The target is a Clp ATPase C-terminal domain-containing protein from a Gammaproteobacteria bacterium.

Target sequence: MPKKLGQIARLTQRLVDRDLDFQVTEKAIERLAALGFDPVYGARPLKRTIRSELESPLAQSILSGQFNSGDTIVSDFDGTGFTLECYIQPTAQVA

Starting nanobody (numbered sequentially, like the target): DVQLQASGGGSVQAGGSLRLSCVASQNLPGAFEVGWYRQVPGSQRERVALIVLGYAFYAGSVEGRFTISRDNAKNSIYLQMNNLKPEDSAVYYCRALYRPRYWGQGTQVTVSS

Predicted starting complex, target first:
Amino acid sequence: MPKKLGQIARLTQRLVDRDLDFQVTEKAIERLAALGFDPVYGARPLKRTIRSELESPLAQSILSGQFNSGDTIVSDFDGTGFTLECYIQPTAQVA
Amino acid sequence: DVQLQASGGGSVQAGGSLRLSCVASQNLPGAFEVGWYRQVPGSQRERVALIVLGYAFYAGSVEGRFTISRDNAKNSIYLQMNNLKPEDSAVYYCRALYRPRYWGQGTQVTVSS
């Protein structure tokens, strides 16, 4: 597990405080680690990659109203790109 | 599927301690996050403590007083609550996210002055 996962954990915590659950699949974490490696700069590209592939698209989707309070957002890697999908919580729907 | 059972609530004097437990029916090691939340009637549910990827986060009002932990072998999540205050009185809920979960029944914590 990459040592820089604290950025993802902090992002998750901020979303939980906005009543949004967030998880990143193991496949997506592995891909982020692969993209974030640079023999010269070490893990510096990882922080930039997390920002560009997760944080920025997520912020844009939230601002555009794609996700609602109580939603679970899942970031995955589909072989060609990172995805953000909404998984609707049954509790939010029945309450 | 996975069920979460919270327990350990009760009545305690201000300054006291309680330890809440939450048992998942299975597969806690697969959970991306685990957490404790609380709610006072008429208010929104607030996050008390959270573990994500081995990092613990606390609400500012409980930091230094509460400790979240998980025991994956027992499929259990704990909340140690020390130096309790009347404003900590609430219904406490636990969650484990490896699929979205509904809010189940919580456990009542009441702190008297």
């Amino acid at each position: 597990m990459p040592k820089k996962l604290g950025q993802i954990a902090r992002l998750t915590q901020r979303l939980v405080d906005r009543d949004l659950d967030f998880q990143v699949t193991e496949k997506a974490i592995e891909r982020l680690a692969a993209l974030g490696f640079d023999p010269v700069y070490g893990a510096r590209p990882l922080k930039r990659t997390i920002r560009s592939e997760l944080e920025s698209p997520l912020a844009q989707s939230i601002l555009s109203g794609q996700f609602n309070s109580g939603d679970t957002i899942v970031s995955d890697f589909d072989g060609t790109g990172f995805t953000l999908e909404c998984y609707i919580q049954p509790t939010a729907q029945v309450a | 599927d996975v069920q979460l059972q919270a327990s350990g609530g009760g009545s305690v004097q201000a300054g006291g301690s309680l330890r809440l437990s939450c048992v998942a029916s299975q597969n806690l090691p697969g959970a991306f996050e685990v957490g404790w939340y609380r709610q006072v009637p008429g208010s929104q549910r607030e996050r008390v403590a959270l573990i994500v990827l081995g990092y613990a986060f606390y609400a500012g009002s409980v930091e230094g007083r509460f400790t979240i932990s998980r025991d994956n072998a027992k499929n259990s999540i704990y909340l140690q609550m020390n130096n309790l205050k009347p404003e900590d009185s609430a219904v406490y809920y636990c969650r484990a996210l490896y699929r979205p979960r509904y809010w189940g029944q919580g456990t009542q914590v009441t702190v008297s002055s």

All structures and binding effects described here were computed, not measured.

## Trial 1: Position 55

The change was Y to H at position 55 in the binder's CDR2, where the tyrosine lay against G6 and A9 of a target helix. Computed binding went down sharply from the baseline, the starting design. No reliable pose emerged. Such small target residues leave a flat patch, which the smaller ring may have covered less well in this setting.

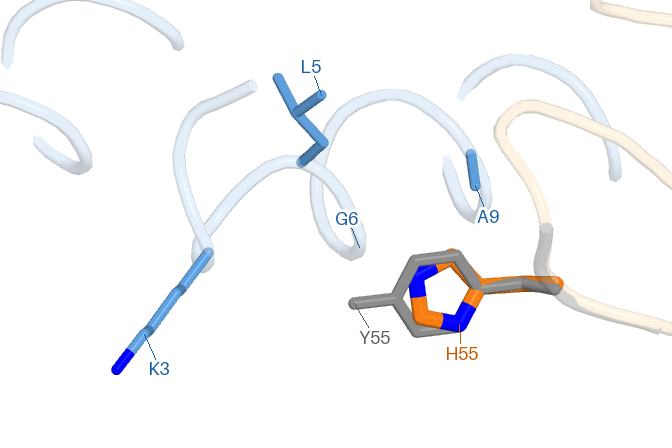
Y to H at position 55 (old side chain gray, new orange), overlaid on the baseline pose near target K3, G6 and A9 (blue). Each close-up shows one of several predicted models, with close polar atoms joined by dashes; the discussion ignores those that don't recur across predictions.

## Trial 2: Positions 55 and 101

Y to H at position 55 was paired with R to V at position 101 in CDR3. The tyrosine covered target G6 and A9, while the arginine only grazed target Q89. The pair came out far behind in the prediction. The pose was again uncertain, so valine offered no apparent rescue.

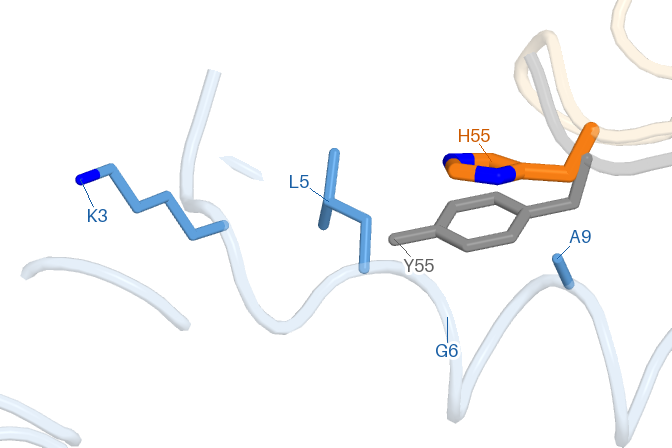
Y to H at position 55, overlaid on the baseline pose near target G6 and A9.

## Trial 3: Position 55

Y to S at position 55 replaced the ring over target G6 and A9 with a short polar group. This was predicted to be strongly deleterious. The complex could not be placed reliably, plausibly because serine is too short to cover that patch.

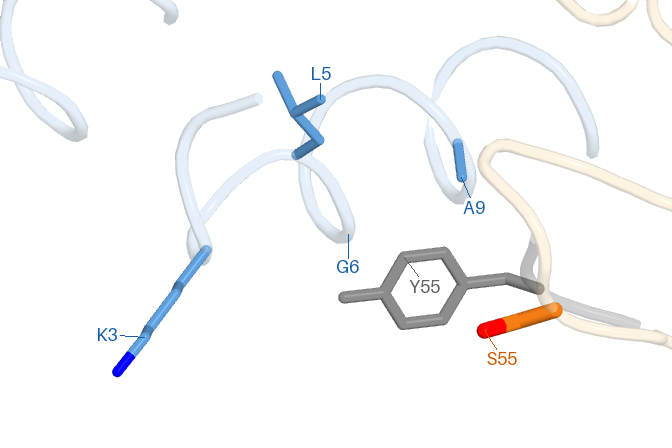
Y to S at position 55, superimposed on the baseline pose beside target G6 and A9.

## Trial 4: Position 32

In CDR1, F to L at position 32 altered a residue resting on the target strand at Q23 and V24. Computed binding fell steeply. No dependable pose remained; the aromatic ring may have helped seat the starting loop or hold its shape.

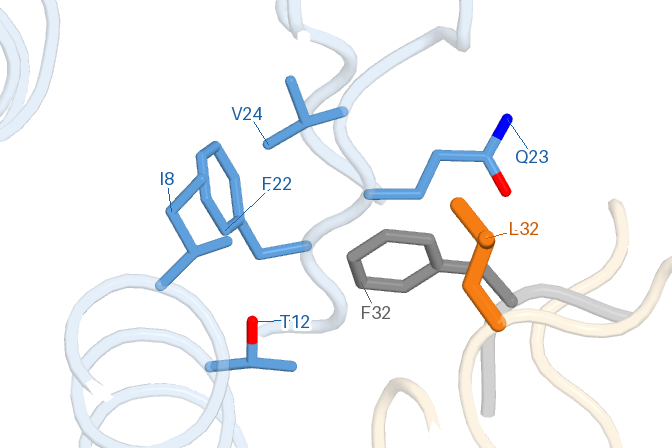
F to L at position 32, overlaid on the baseline pose near target Q23 and V24.

## Trial 5: Positions 57, 97 and 102

This trial combined F to H at position 57, L to H at position 97 and Y to G at position 102. F57 lay across target A9, R10 and Q13, L97 touched target D21, and Y102 had no consistent partner. The variant finished well behind in the prediction, with its placement unresolved. Losing nonpolar surface was a possible cause, but no single change could be blamed.

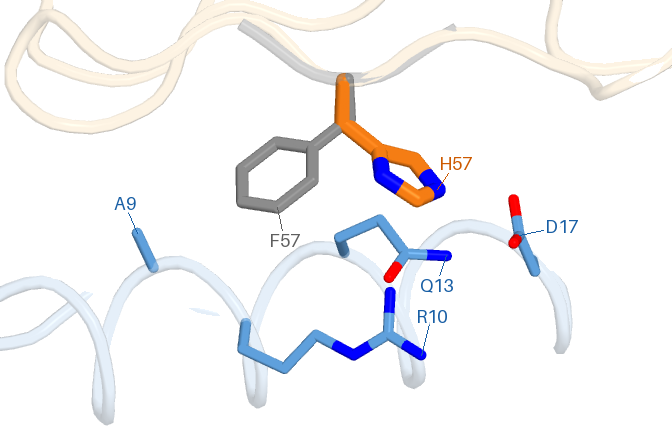
F to H at position 57, overlaid on the baseline pose near target A9, R10 and Q13.

## Trial 6: Positions 53 and 55

L to F at position 53 came with Y to L at position 55. The leucine nestled against target L5 and I8, and the tyrosine against G6 and A9. Computed binding dropped a long way, leaving no convincing pose. Both replacements were hydrophobic, suggesting that shape also mattered here.

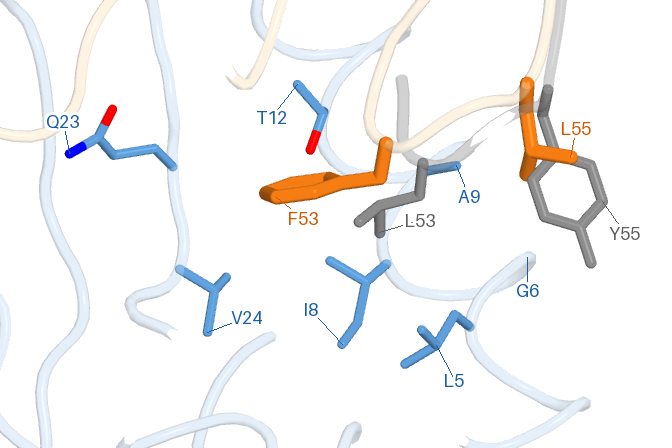
L to F at position 53 and Y to L at position 55, overlaid on the baseline pose near target L5, G6, I8 and A9.

## Trial 7: Positions 32 and 57

The changes were F to W at position 32, which touched target Q23 and V24, and F to I at position 57, which touched A9, R10 and Q13. Together they were predicted to be highly deleterious. The binding mode became uncertain, and either the bulkier ring or the lost one could have been responsible.

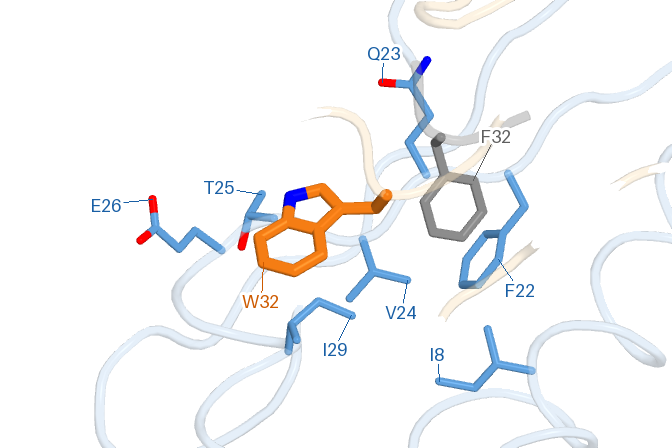
F to W at position 32, with target F22, Q23 and V24.

## Trial 8: Positions 33, 52 and 55

E to Q at position 33 removed a negative charge near the target's acidic D21. It came with V to I at position 52, which contacted target A9 and T12, and Y to F at position 55, over G6 and A9. This set came out far behind in the prediction and gave no trustworthy pose. Any relief of repulsion may have been outweighed by the extra bulk or missing hydroxyl.

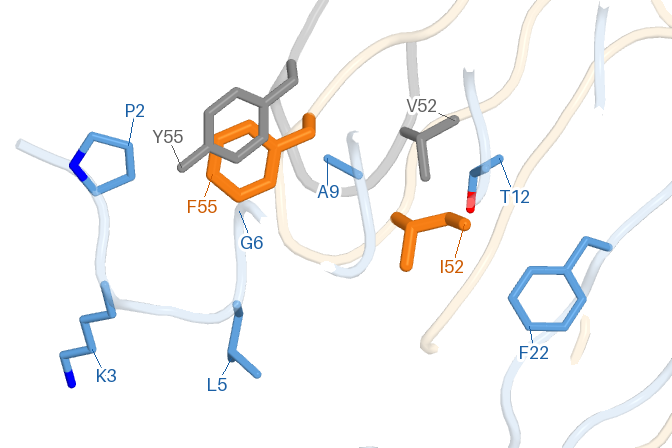
Y to F at position 55 and V to I at position 52, with target G6, A9 and T12.

## Trial 9: Positions 33, 101 and 102

Here the changes were E to D at position 33, R to K at position 101 and Y to F at position 102. E33 sat near target D21, R101 brushed target Q89, and Y102 made no lasting contact. Computed binding went down, and the pose was unreliable. The old contacts did not explain why such conservative changes mattered.

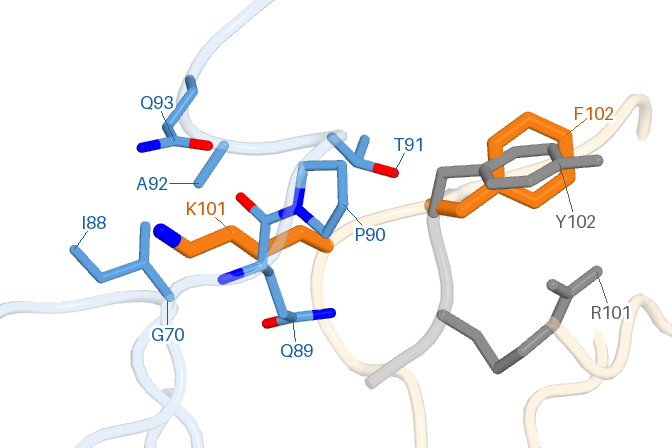
R to K at position 101 and Y to F at position 102, overlaid on the baseline pose near target G70 and Q89.

## Trial 10: Positions 53 and 95

L to E at position 53 put an acid where leucine met target L5 and I8, while R to F at position 95 replaced the salt-bridge partner of target D21. The combination was predicted to be severely deleterious. No credible pose formed, probably because charge now faced a greasy patch, a nonpolar ring faced an acid, or both.

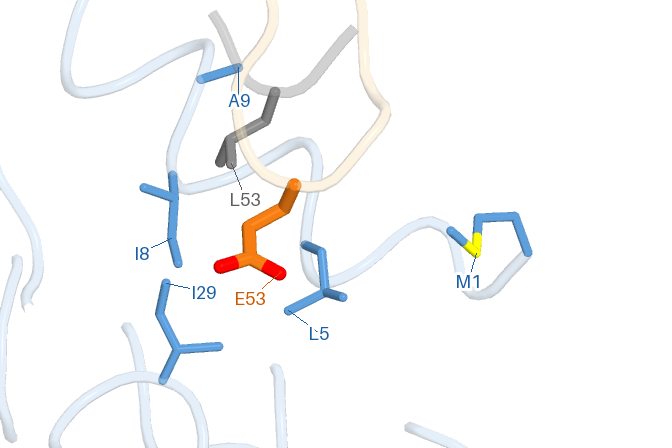
L to E at position 53, with target L5 and I8.

## Trial 11: Position 100

P to R at position 100 changed a CDR3 residue that leaned on target Y87 and Q89. Computed binding went up, and this became the baseline.

The arginine packed against Q89 and hydrogen-bonded to it, which proline's side chain cannot do. The backbones of binder A31 and L97 also gained hydrogen bonds to target Q23, while binder F32 left Q23 and V24, and Y37 left target V16. The gain may therefore have reflected both the new donor and a resettling of the loops.

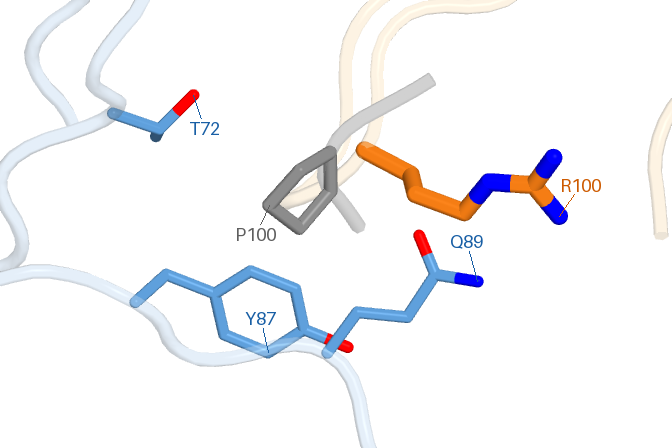
P to R at position 100, with target T72, Y87 and Q89.

## Trial 12: Position 57

On this baseline, F to M at position 57 replaced the ring spanning target A9, R10 and Q13. The variant landed far behind in the prediction, without a settled pose. A flexible chain probably could not substitute for a broad, rigid face against the helix.

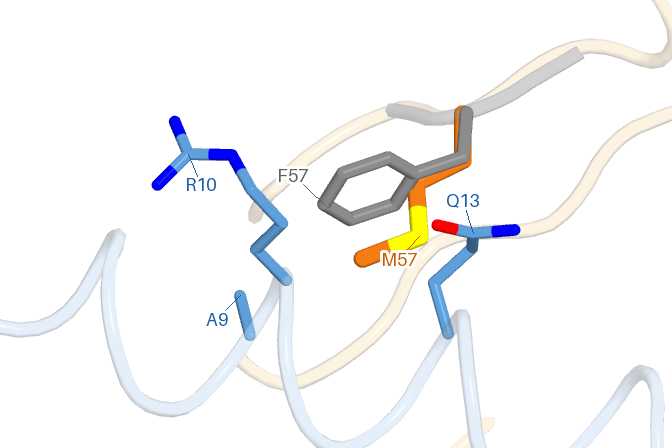
F to M at position 57, overlaid on the baseline pose near target A9, R10 and Q13.

## Trial 13: Positions 52 and 98

V to I at position 52, against target A9 and T12, was combined with Y to R at position 98, which barely reached target Q23. Computed binding went down heavily, and the pose was indeterminate. As in trial 8, isoleucine may have crowded the helix, though it was never tested alone.

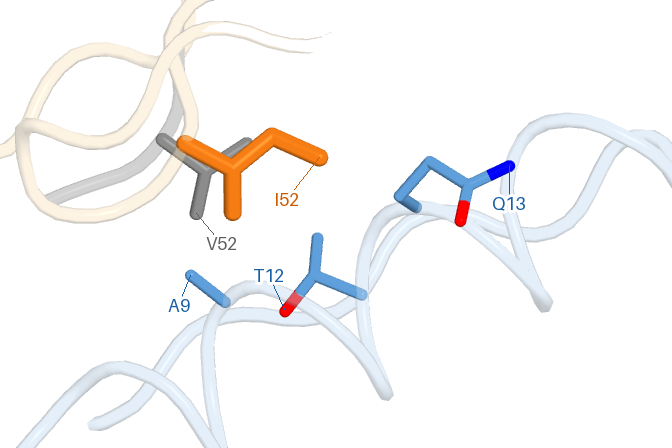
V to I at position 52, overlaid on the baseline pose near target A9 and T12.

## Trial 14: Positions 31, 33 and 55

This trial made A to N at position 31, E to H at position 33 and Y to H at position 55. The A31 backbone hydrogen-bonded to target Q23, and E33 sat near target D21. Y55 covered target G6 and A9 and now also bonded to the K3 backbone. The trio was predicted to be beneficial and became the baseline.

N31 kept the backbone bond, and H33 packed on Q23. H55 hydrogen-bonded to the target's P2 backbone and touched P2, K3, G6 and A9. Binder R101 gained a bond to the target's D19 backbone, although L97 and R99 gave up contacts with Q23. Removing the repulsion with D21 may have helped, but no change was isolated. Given trials 1 and 2, histidine at 55 evidently depended on its background.

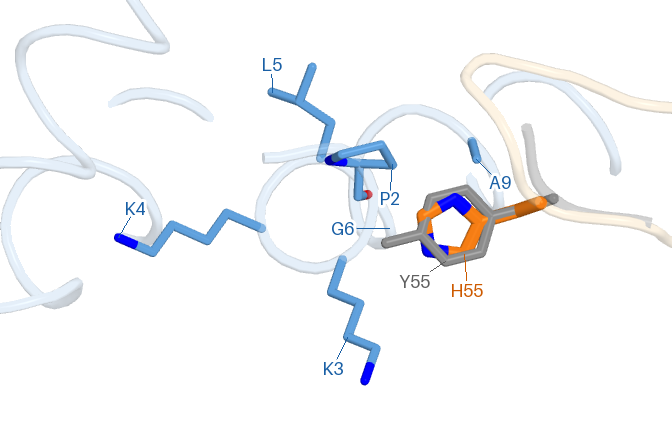
Y to H at position 55, with target P2, K3, G6 and A9.

## Trial 15: Positions 32, 99 and 100

F to A at position 32 joined R to I at position 99 and R to P at position 100. F32 no longer had a stable target contact. R99 made backbone hydrogen bonds to target Q23 and T72 and lay on Y87, while R100 touched Y87 and Q89. Computed binding fell markedly.

A32 and I99 made no steady contact, and P100 retained only Q89. Binder N31 lost its bond to Q23, and L97 left D21. The CDR3 changes probably loosened the loop's hold, although F32 could have had a structural role.

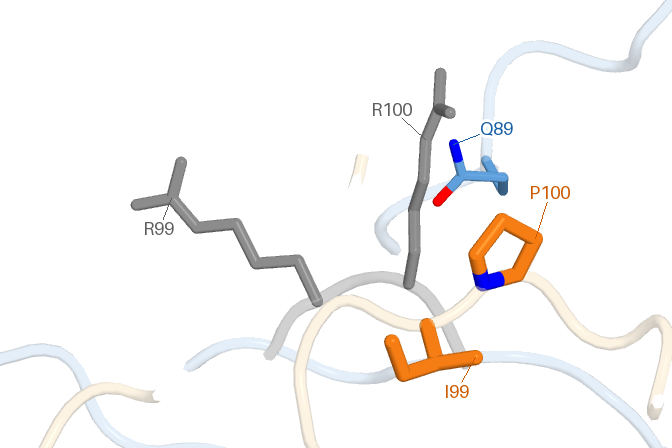
R to I at position 99 and R to P at position 100 near target Q89, with the old binder overlaid on the new pose.

## Trial 16: Positions 29 and 56

P to S at position 29 and A to T at position 56 changed residues with no consistent target contact. The pair came out ahead in the prediction and was kept.

Neither new residue engaged the target steadily, so the effect was presumably indirect. Binder N31 and L97 gained packing on target Q23, and N31 bonded to the V24 backbone. Binder H55 stopped packing on P2, and Y98 on Q23.

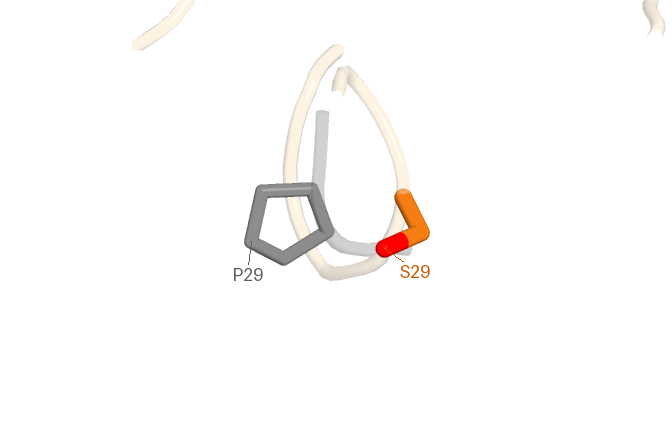
P to S at position 29, with no target residue close enough to show.

## What the predictions favor

The best design came from trial 16, carrying the changes from trials 11 and 14 as well. It was far ahead of the start in computed binding, with a confidently modelled interface.

Final sequence: DVQLQASGGGSVQAGGSLRLSCVASQNLSGNFHVGWYRQVPGSQRERVALIVLGHTFYAGSVEGRFTISRDNAKNSIYLQMNNLKPEDSAVYYCRALYRRRYWGQGTQVTVSS

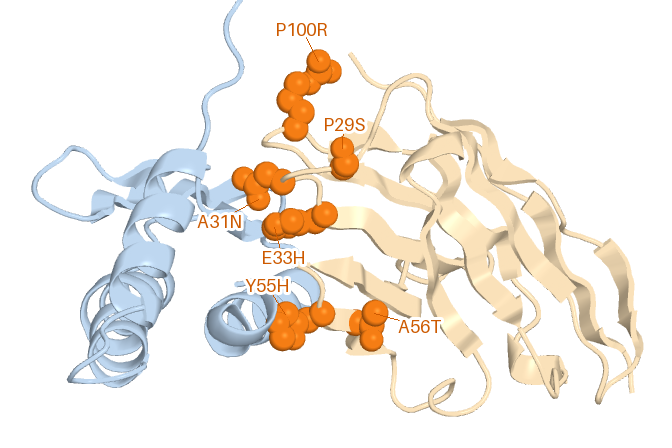
The final complex, with the target pale blue, the binder pale orange and changed side chains as orange spheres.

Along the target helix from L5 to V16, the predictions favor close nonpolar packing from binder L50, V52 and L53, with an aromatic ring at 57. Position 55 suited a ring able to hydrogen-bond, with histidine favored only in the later background.

The target's acids favor positive partners: binder R47 for D17, R95 for D21, and R101 for D19 and D21. Target Q23, V24, E26, T72 and Q89 call for hydrogen bonds, supplied by binder N31, Y98, the R99 backbone and R100.

The predictions argue against losing the ring at 57, serine at 55 and proline at 100. More tentatively, since these were judged only in combinations, they discourage extra bulk at 52 or 53, charge against target L5 and I8, and an acid facing target D21.